The target is the cyclophilin TM1367-like domain-containing protein from Hyphomicrobiales.

Target sequence: MKLILNMAGRDTCAIEIWEDRYPAVAEALRKILPVTSIAQHGKIVGDLLYFCLPVVMPNEKPQTLTEICKERRAAKGTAGGSVCFYGPRQQICIYYGDDVSPEPFELSYCGEIIEGATEMELAAVKTWTSPGVPLTLRLA

Starting minibinder: MRRRLRDLSPELRKLYRELEELENAFPRLVIRFSNNPGDEELKEEIIEIAAAINEIIPKILRS

Backbone model:
């Protein structure tokens, strides 16, 4: 399942949602796409950009953020580029870099950035100083 | 680093309460905006909340 994230009116990155592994997240997203939201930087959590969506479901196949980062670093050399769904706050969490605080909370490690990782990093850093960035998420 | 609220100064406790209120409000308003993206007043309110969060966090970190 390939998605396009547009931040502040510009197509910023492409995201793959692993729908074979996370069919409930993928189905929930299909029901609401295309969708508009507002992004915020995670600040002290580290290299995090997040936004909320009108998706009410629990975490699918939950893993701790620590486990997710360990798994991704082993496979890709960095935690950066991971895309997670956090059911308790209805959030998509994009960890755009490797500076991720170890946290005990669990998420669905449901996808990754497949194109535009550098553009995403630049947009996320800018959101730290210019908070509350409008976005759209759509099927590619 | 875990801190109990009772172990913090009155000023720092106020900052943490204010931050909690803003961070609880932010997702509710963003979801409402997602369901009605033409609501410019709501969009502006959300951006103000995001800016207020950005102002509080450095004050907490400096304490």
């Amino acid at each position: 399942m390939k998605l396009i994230l547009n931040m502040a009116g510009r197509d910023t990155c492409a995201i793959e949602i692993w729908e074979d592994r996370y069919p409930a997240v993928a189905e929930a997203l299909r029901k609401i796409l295309p969708v508009t939201s507002i992004a915020q930087h995670g600040k002290i959590v580290g290299d995090l950009l997040y936004f909320c969506l009108p998706v009410v479901m629990p975490n699918e196949k939950p893993q701790t953020l620590t486990e997710i980062c360990k798994e991704r670093r082993a496979a890709k050399g960095t935690a950066g580029g991971s895309v997670c769904f956090y059911g308790p706050r209805q959030q998509i969490c994009i960890y755009y870099g490797d500076d991720v605080s170890p946290e005990p909370f669990e998420l669905s490690y449901c996808g990754e950035i497949i194109e535009g990782a550098t553009e995403m990093e630049l947009a996320a850093v800018k959101t730290w100083t210019s908070p509350g960035v409008p976005l759209t998420l759509r099927l590619a | 680093m875990r801190r109990r609220l009772r172990d913090l100064s009155p000023e720092l406790r106020k900052l943490y309460r204010e931050l909690e209120e803003l961070e609880n409000a932010f997702p509710r308003l963003v979801i409402r905006f997602s369901n009605n993206p033409g609501d410019e007043e709501l969009k502006e309110e959300i951006i103000e909340i995001a800016a207020a969060i950005n102002e509080i966090i450095p004050k907490i970190l400096r304490s």

All structures and binding effects described here were computed, and none has been checked by experiment.

The first mutant carried glutamate in place of the binder's Met1, a replacement predicted to be neutral. Neither side chain made a lasting contact with the target from this terminal loop, so the starting design remained the reference.

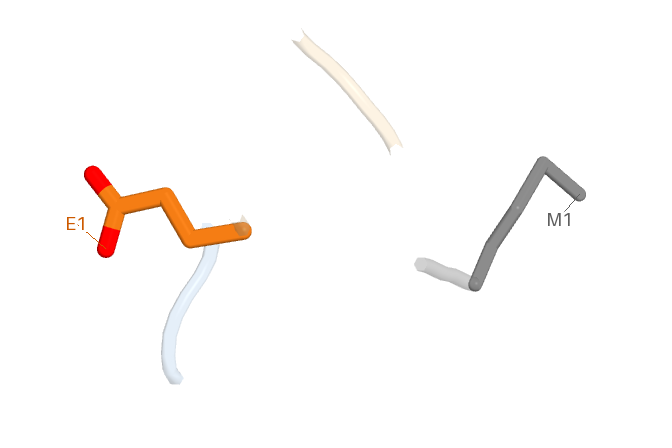
Glutamate (orange) in place of Met1 (gray), with the old binder laid onto the new pose and no target residue, otherwise blue in close-ups, near enough to draw. These views use one predicted model apiece and draw its polar contacts as dashes; a bond that most other predictions lack is treated as absent in the text.

With isoleucine in place of Lys43, in the binder's second helix, computed binding went down sharply. The lysine had rested against the target's Pro134, whereas the mutant could not be placed reliably on the target. A short, branched side chain may be a poor substitute for lysine's flexible reach and charged tip, but the contacts did not establish the cause.

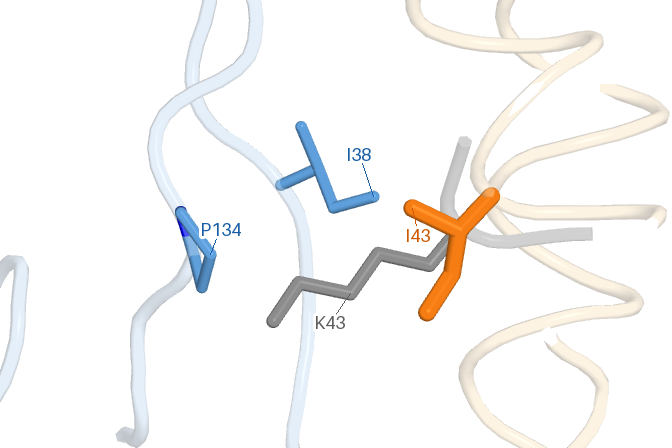
Isoleucine in place of binder Lys43, with target Ile38 and Pro134.

Glutamine in place of Pro27, in the first helix, was predicted to bind much more tightly. Proline had only grazed the target's Cys52 and Arg89. Glutamine lay against both and hydrogen-bonded to the Arg89 backbone and to Gln90. Along the same helix, Glu23 gained a hydrogen bond to target Tyr50, Phe26 reached target Ile38, and Val30 met target Ser37, although binder Asn54 stopped packing against target Lys43. The longer side chain probably filled the site better, and removing a proline may also have let the helix settle. This mutant became the reference.

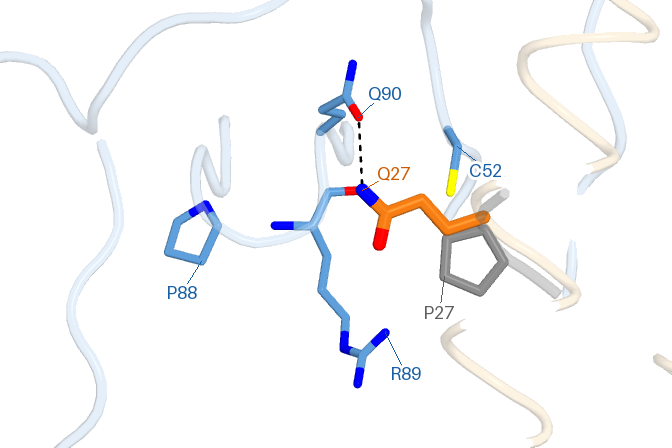
Glutamine in place of Pro27, with target Cys52, Pro88, Arg89 and Gln90.

Aspartate in place of Ser34, late in the first helix, was predicted to be strongly deleterious. Serine had hydrogen-bonded to the backbone of target Thr36 and touched target Pro54; with aspartate, no dependable binding pose emerged. A carboxylate would be costly to shield from water here, and it normally cannot donate a hydrogen bond as a hydroxyl can.

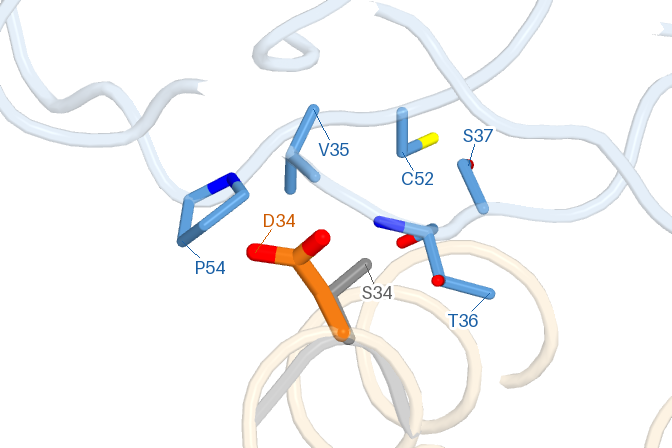
Aspartate in place of Ser34, laid onto the earlier design's pose, with target Val35, Thr36, Ser37, Cys52 and Pro54.

A mutant with proline in place of the binder's Asn54 scored below the reference. Asparagine had hydrogen-bonded to target Lys43 and the Trp128 backbone while touching Pro131. Proline merely leaned on that lysine, and binder Phe26 and Ile60 lost their contacts with target Ile38 and Ile44, respectively. Both the missing amide and proline's tendency to distort the second helix could have contributed.

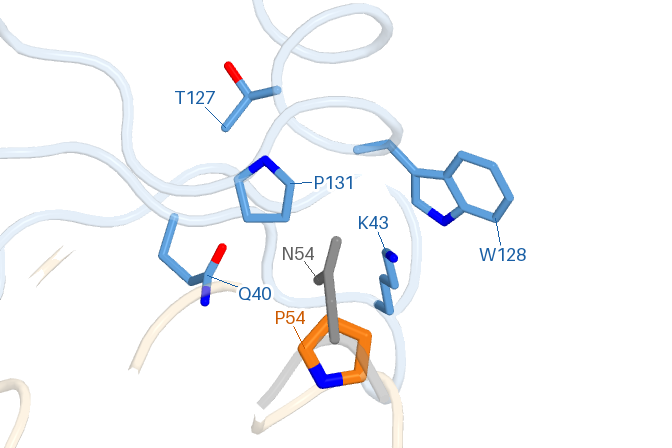
Proline in place of binder Asn54, with target Gln40, Lys43, Thr127, Trp128 and Pro131.

Asparagine in place of Phe33 was predicted to be very harmful. From the first helix, the phenyl ring had covered the target's Thr36 and Ile38, and without it the modeled complex became uncertain. A small polar amide was probably unable to bury this largely nonpolar strand surface.

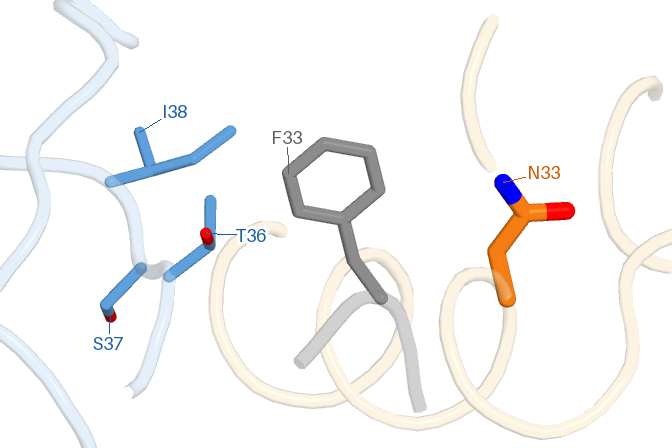
Asparagine in place of Phe33, with target Thr36, Ser37 and Ile38.

Tryptophan in place of Gln27 left computed binding about level. It preserved glutamine's contacts, hydrogen bonds included, and added packing against target Pro88 and Gln90. However, binder Glu23, Val30 and Ile60 lost their respective contacts with target Tyr50, Ser37 and Ile44. The site evidently had room for a large ring, but losses elsewhere may have offset the extra coverage. Glutamine stayed.

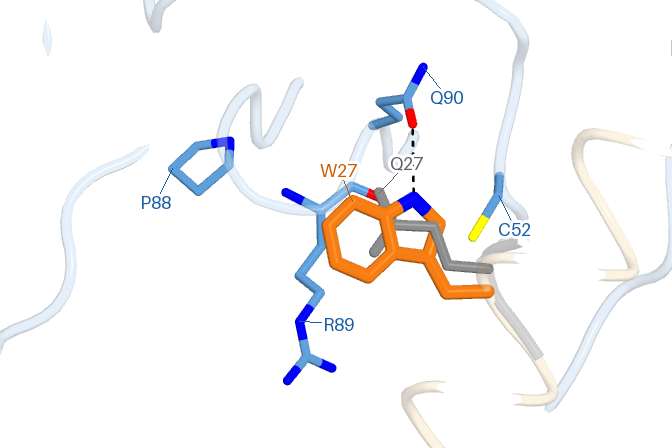
Tryptophan in place of Gln27, with target Cys52, Pro88, Arg89 and Gln90.

Valine in place of Ile31 was predicted to be harmless, though no improvement. Isoleucine had reached from the first helix to the target's Cys52, Pro54 and Gln90. The shorter valine met only Pro54, and binder Gln27 lost its bond to the target's Arg89 backbone. A somewhat smaller hydrophobic group thus appeared sufficient, but the reference was unchanged.

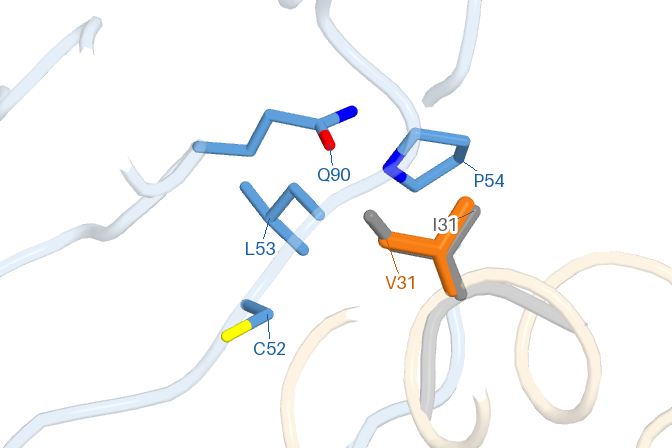
Valine in place of Ile31, with target Cys52, Leu53, Pro54 and Gln90.

With aspartate in place of Asn24, the mutant scored alongside the reference and was not adopted. A hydrogen bond from the first helix to target Arg89 became a salt bridge. Pairing opposite charges often yields little at a protein surface, where water already solvates both partners well, and that may have applied here.

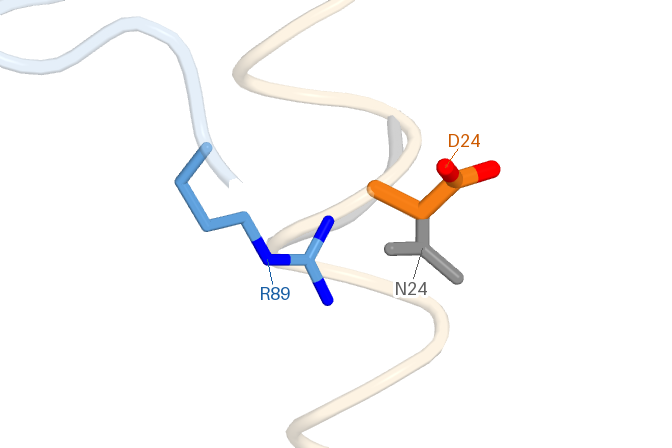
Aspartate in place of Asn24, with target Arg89.

Arginine in place of Ala51, in the second helix, was also predicted to be neutral. Alanine had scarcely reached target Pro131, while arginine lay against it. The new charge found no partner on the target, and the added packing may have been too modest to matter. Alanine was retained.

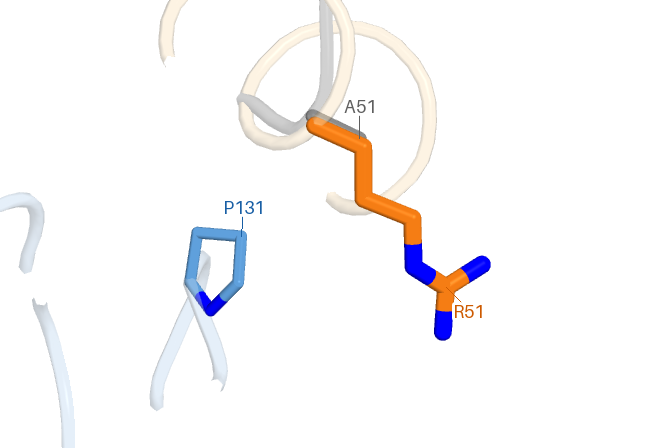
Arginine in place of Ala51, with target Pro131.

The mutant with aspartate in place of Phe26 was predicted to bind more weakly. This first-helix ring had fitted against the target's Ile38, Gln40 and Tyr50, whereas aspartate only brushed Gln40, Tyr50 and Cys52. Binder Glu23 traded its hydrogen bond to Tyr50 for a salt bridge with target Arg89. That pairing apparently could not make up for the lost nonpolar coverage.

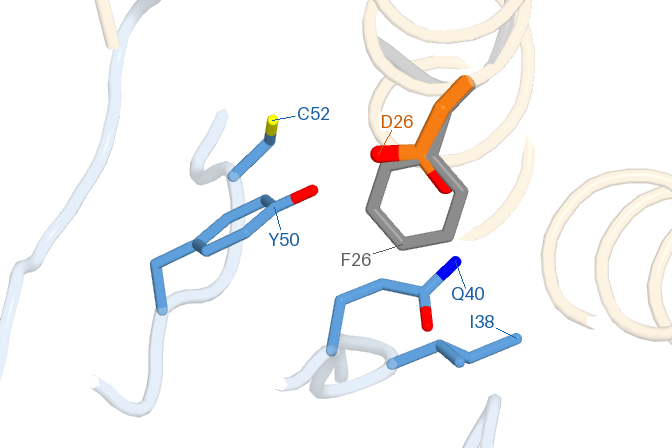
Aspartate in place of Phe26, with target Ile38, Gln40, Tyr50 and Cys52.

Leucine in place of Gln27 made no appreciable difference to computed binding and was set aside. It nestled against target Cys52, Arg89 and Gln90 without glutamine's hydrogen bonds, while binder Ile31 lost touch with Gln90. Together with the tryptophan result, this suggested that filling the site, or simply being rid of proline, mattered more than those bonds.

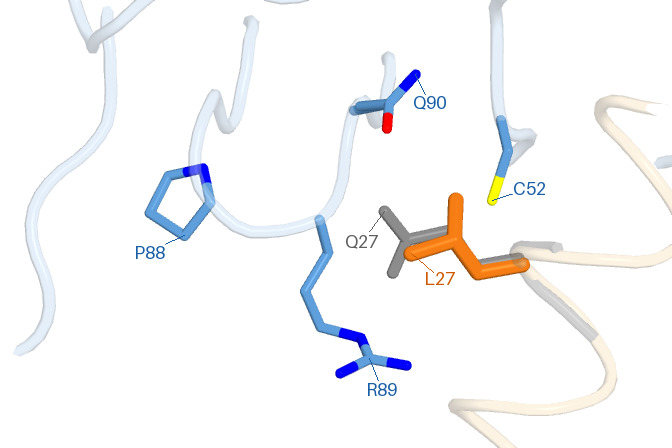
Leucine in place of Gln27, with target Cys52, Pro88, Arg89 and Gln90.

With serine in place of Ala50, computed binding went up. Alanine had touched target Pro131 and hydrogen-bonded to target Gln40 through its own backbone. Serine kept the Pro131 contact and formed hydrogen bonds to Gln40 and the backbone of target Gly132. Farther along the second helix, Ile53 met Gln40, Asn54 shifted its packing from Pro131 to target Trp128, and Ile57 also reached Trp128. A hydroxyl seemed small enough to fit between these target loops while engaging their polar groups. This mutant became the reference, carrying both Gln27 and Ser50.

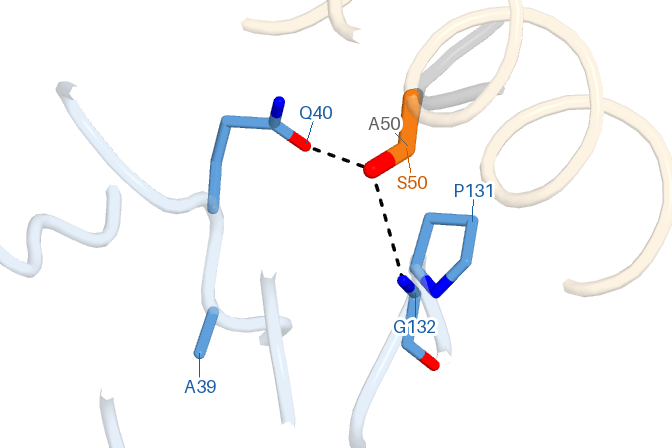
Serine in place of Ala50, with target Ala39, Gln40, Pro131 and Gly132.

Threonine in place of Ser34 scored about the same as this reference, so serine stayed. The hydrogen bond to the target's Thr36 backbone disappeared, but threonine packed against Val35 and Ser37 as well as Pro54. Several other contacts shifted, with binder Ile31 moving from target Pro54 to Cys52 and binder Lys43 leaving target Pro134. Because the bond proved dispensable, aspartate's earlier penalty more likely reflected its charge or shape.

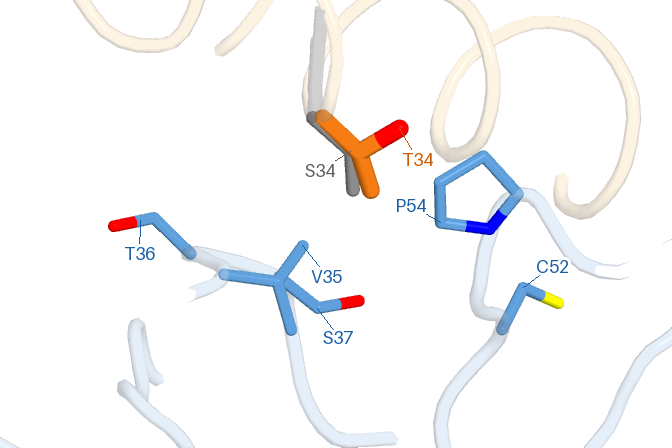
Threonine in place of Ser34, with target Val35, Thr36, Ser37, Cys52 and Pro54.

Phenylalanine in place of Leu19, in the first helix, was predicted to be neither helpful nor harmful. It firmed up a glancing contact with target Ile44. Binder Glu20 also gained a salt bridge to target Arg89, and Ser50 a backbone hydrogen bond to target Gln40. The contacts did not explain why these additions brought no benefit, and leucine was kept.

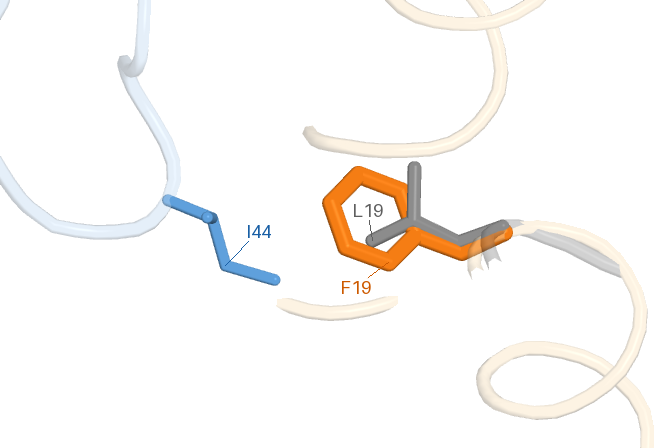
Phenylalanine in place of Leu19, with target Ile44.

Glutamate in place of Gln27 was predicted to be deleterious. It still lay against target Cys52 and Arg89, but exchanged the bonds to the Arg89 backbone and Gln90 for a salt bridge with Arg89 and a hydrogen bond to Gln91. Despite some new contacts elsewhere, binder Phe26 lost target Tyr50 and Cys52, and Val30 also lost Cys52. Since uncharged leucine had been tolerated without hydrogen bonds, the likelier problem was a partly buried charge that disturbed neighboring packing.

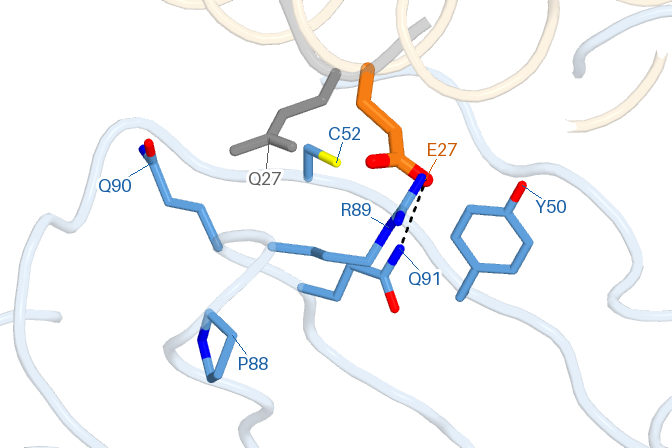
Glutamate in place of Gln27, with target Tyr50, Cys52, Pro88, Arg89, Gln90 and Gln91.

The best design overall therefore had glutamine in place of Pro27 and serine in place of Ala50. Its interface was modeled with confidence, and it was predicted to bind much more tightly than the starting minibinder.

Final minibinder: MRRRLRDLSPELRKLYRELEELENAFQRLVIRFSNNPGDEELKEEIIEISAAINEIIPKILRS

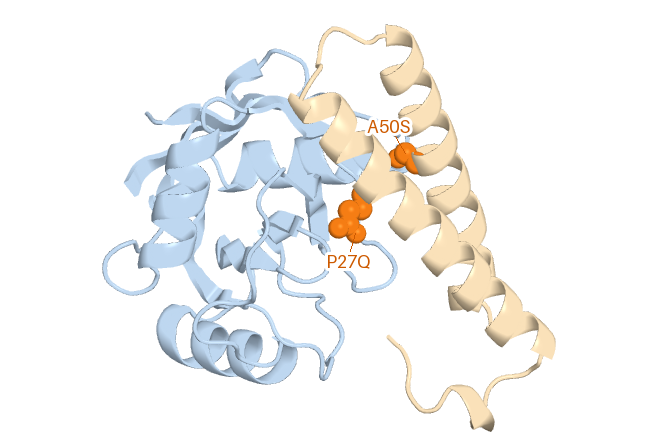
The final complex, with the target pale blue, the binder pale orange and the changed side chains, Gln27 and Ser50, as orange spheres.

For this target, the predictions favored a first helix that covered the strand surface around Thr36, Ile38, Tyr50 and Cys52 with nonpolar groups. The binder's Phe26 and Phe33 were central to this, accompanied by Val30 and either isoleucine or valine at 31. Binder position 27 suited a substantial uncharged side chain against target Cys52, Arg89 and Gln90, with glutamine, leucine and tryptophan faring alike. Position 34 suited a small hydroxyl residue, serine or threonine.

On the binder's second helix, the predictions favored serine at 50, between target Gln40 and Gly132, asparagine at 54 beside target Trp128, and lysine rather than isoleucine at 43 near target Pro134. They argued against proline at binder positions 27 and 54, acidic residues at 26, 27 and 34, and a small polar residue at 33. New salt bridges to target Arg89 and extra bulk at binder positions 19 and 51 came with no predicted gain.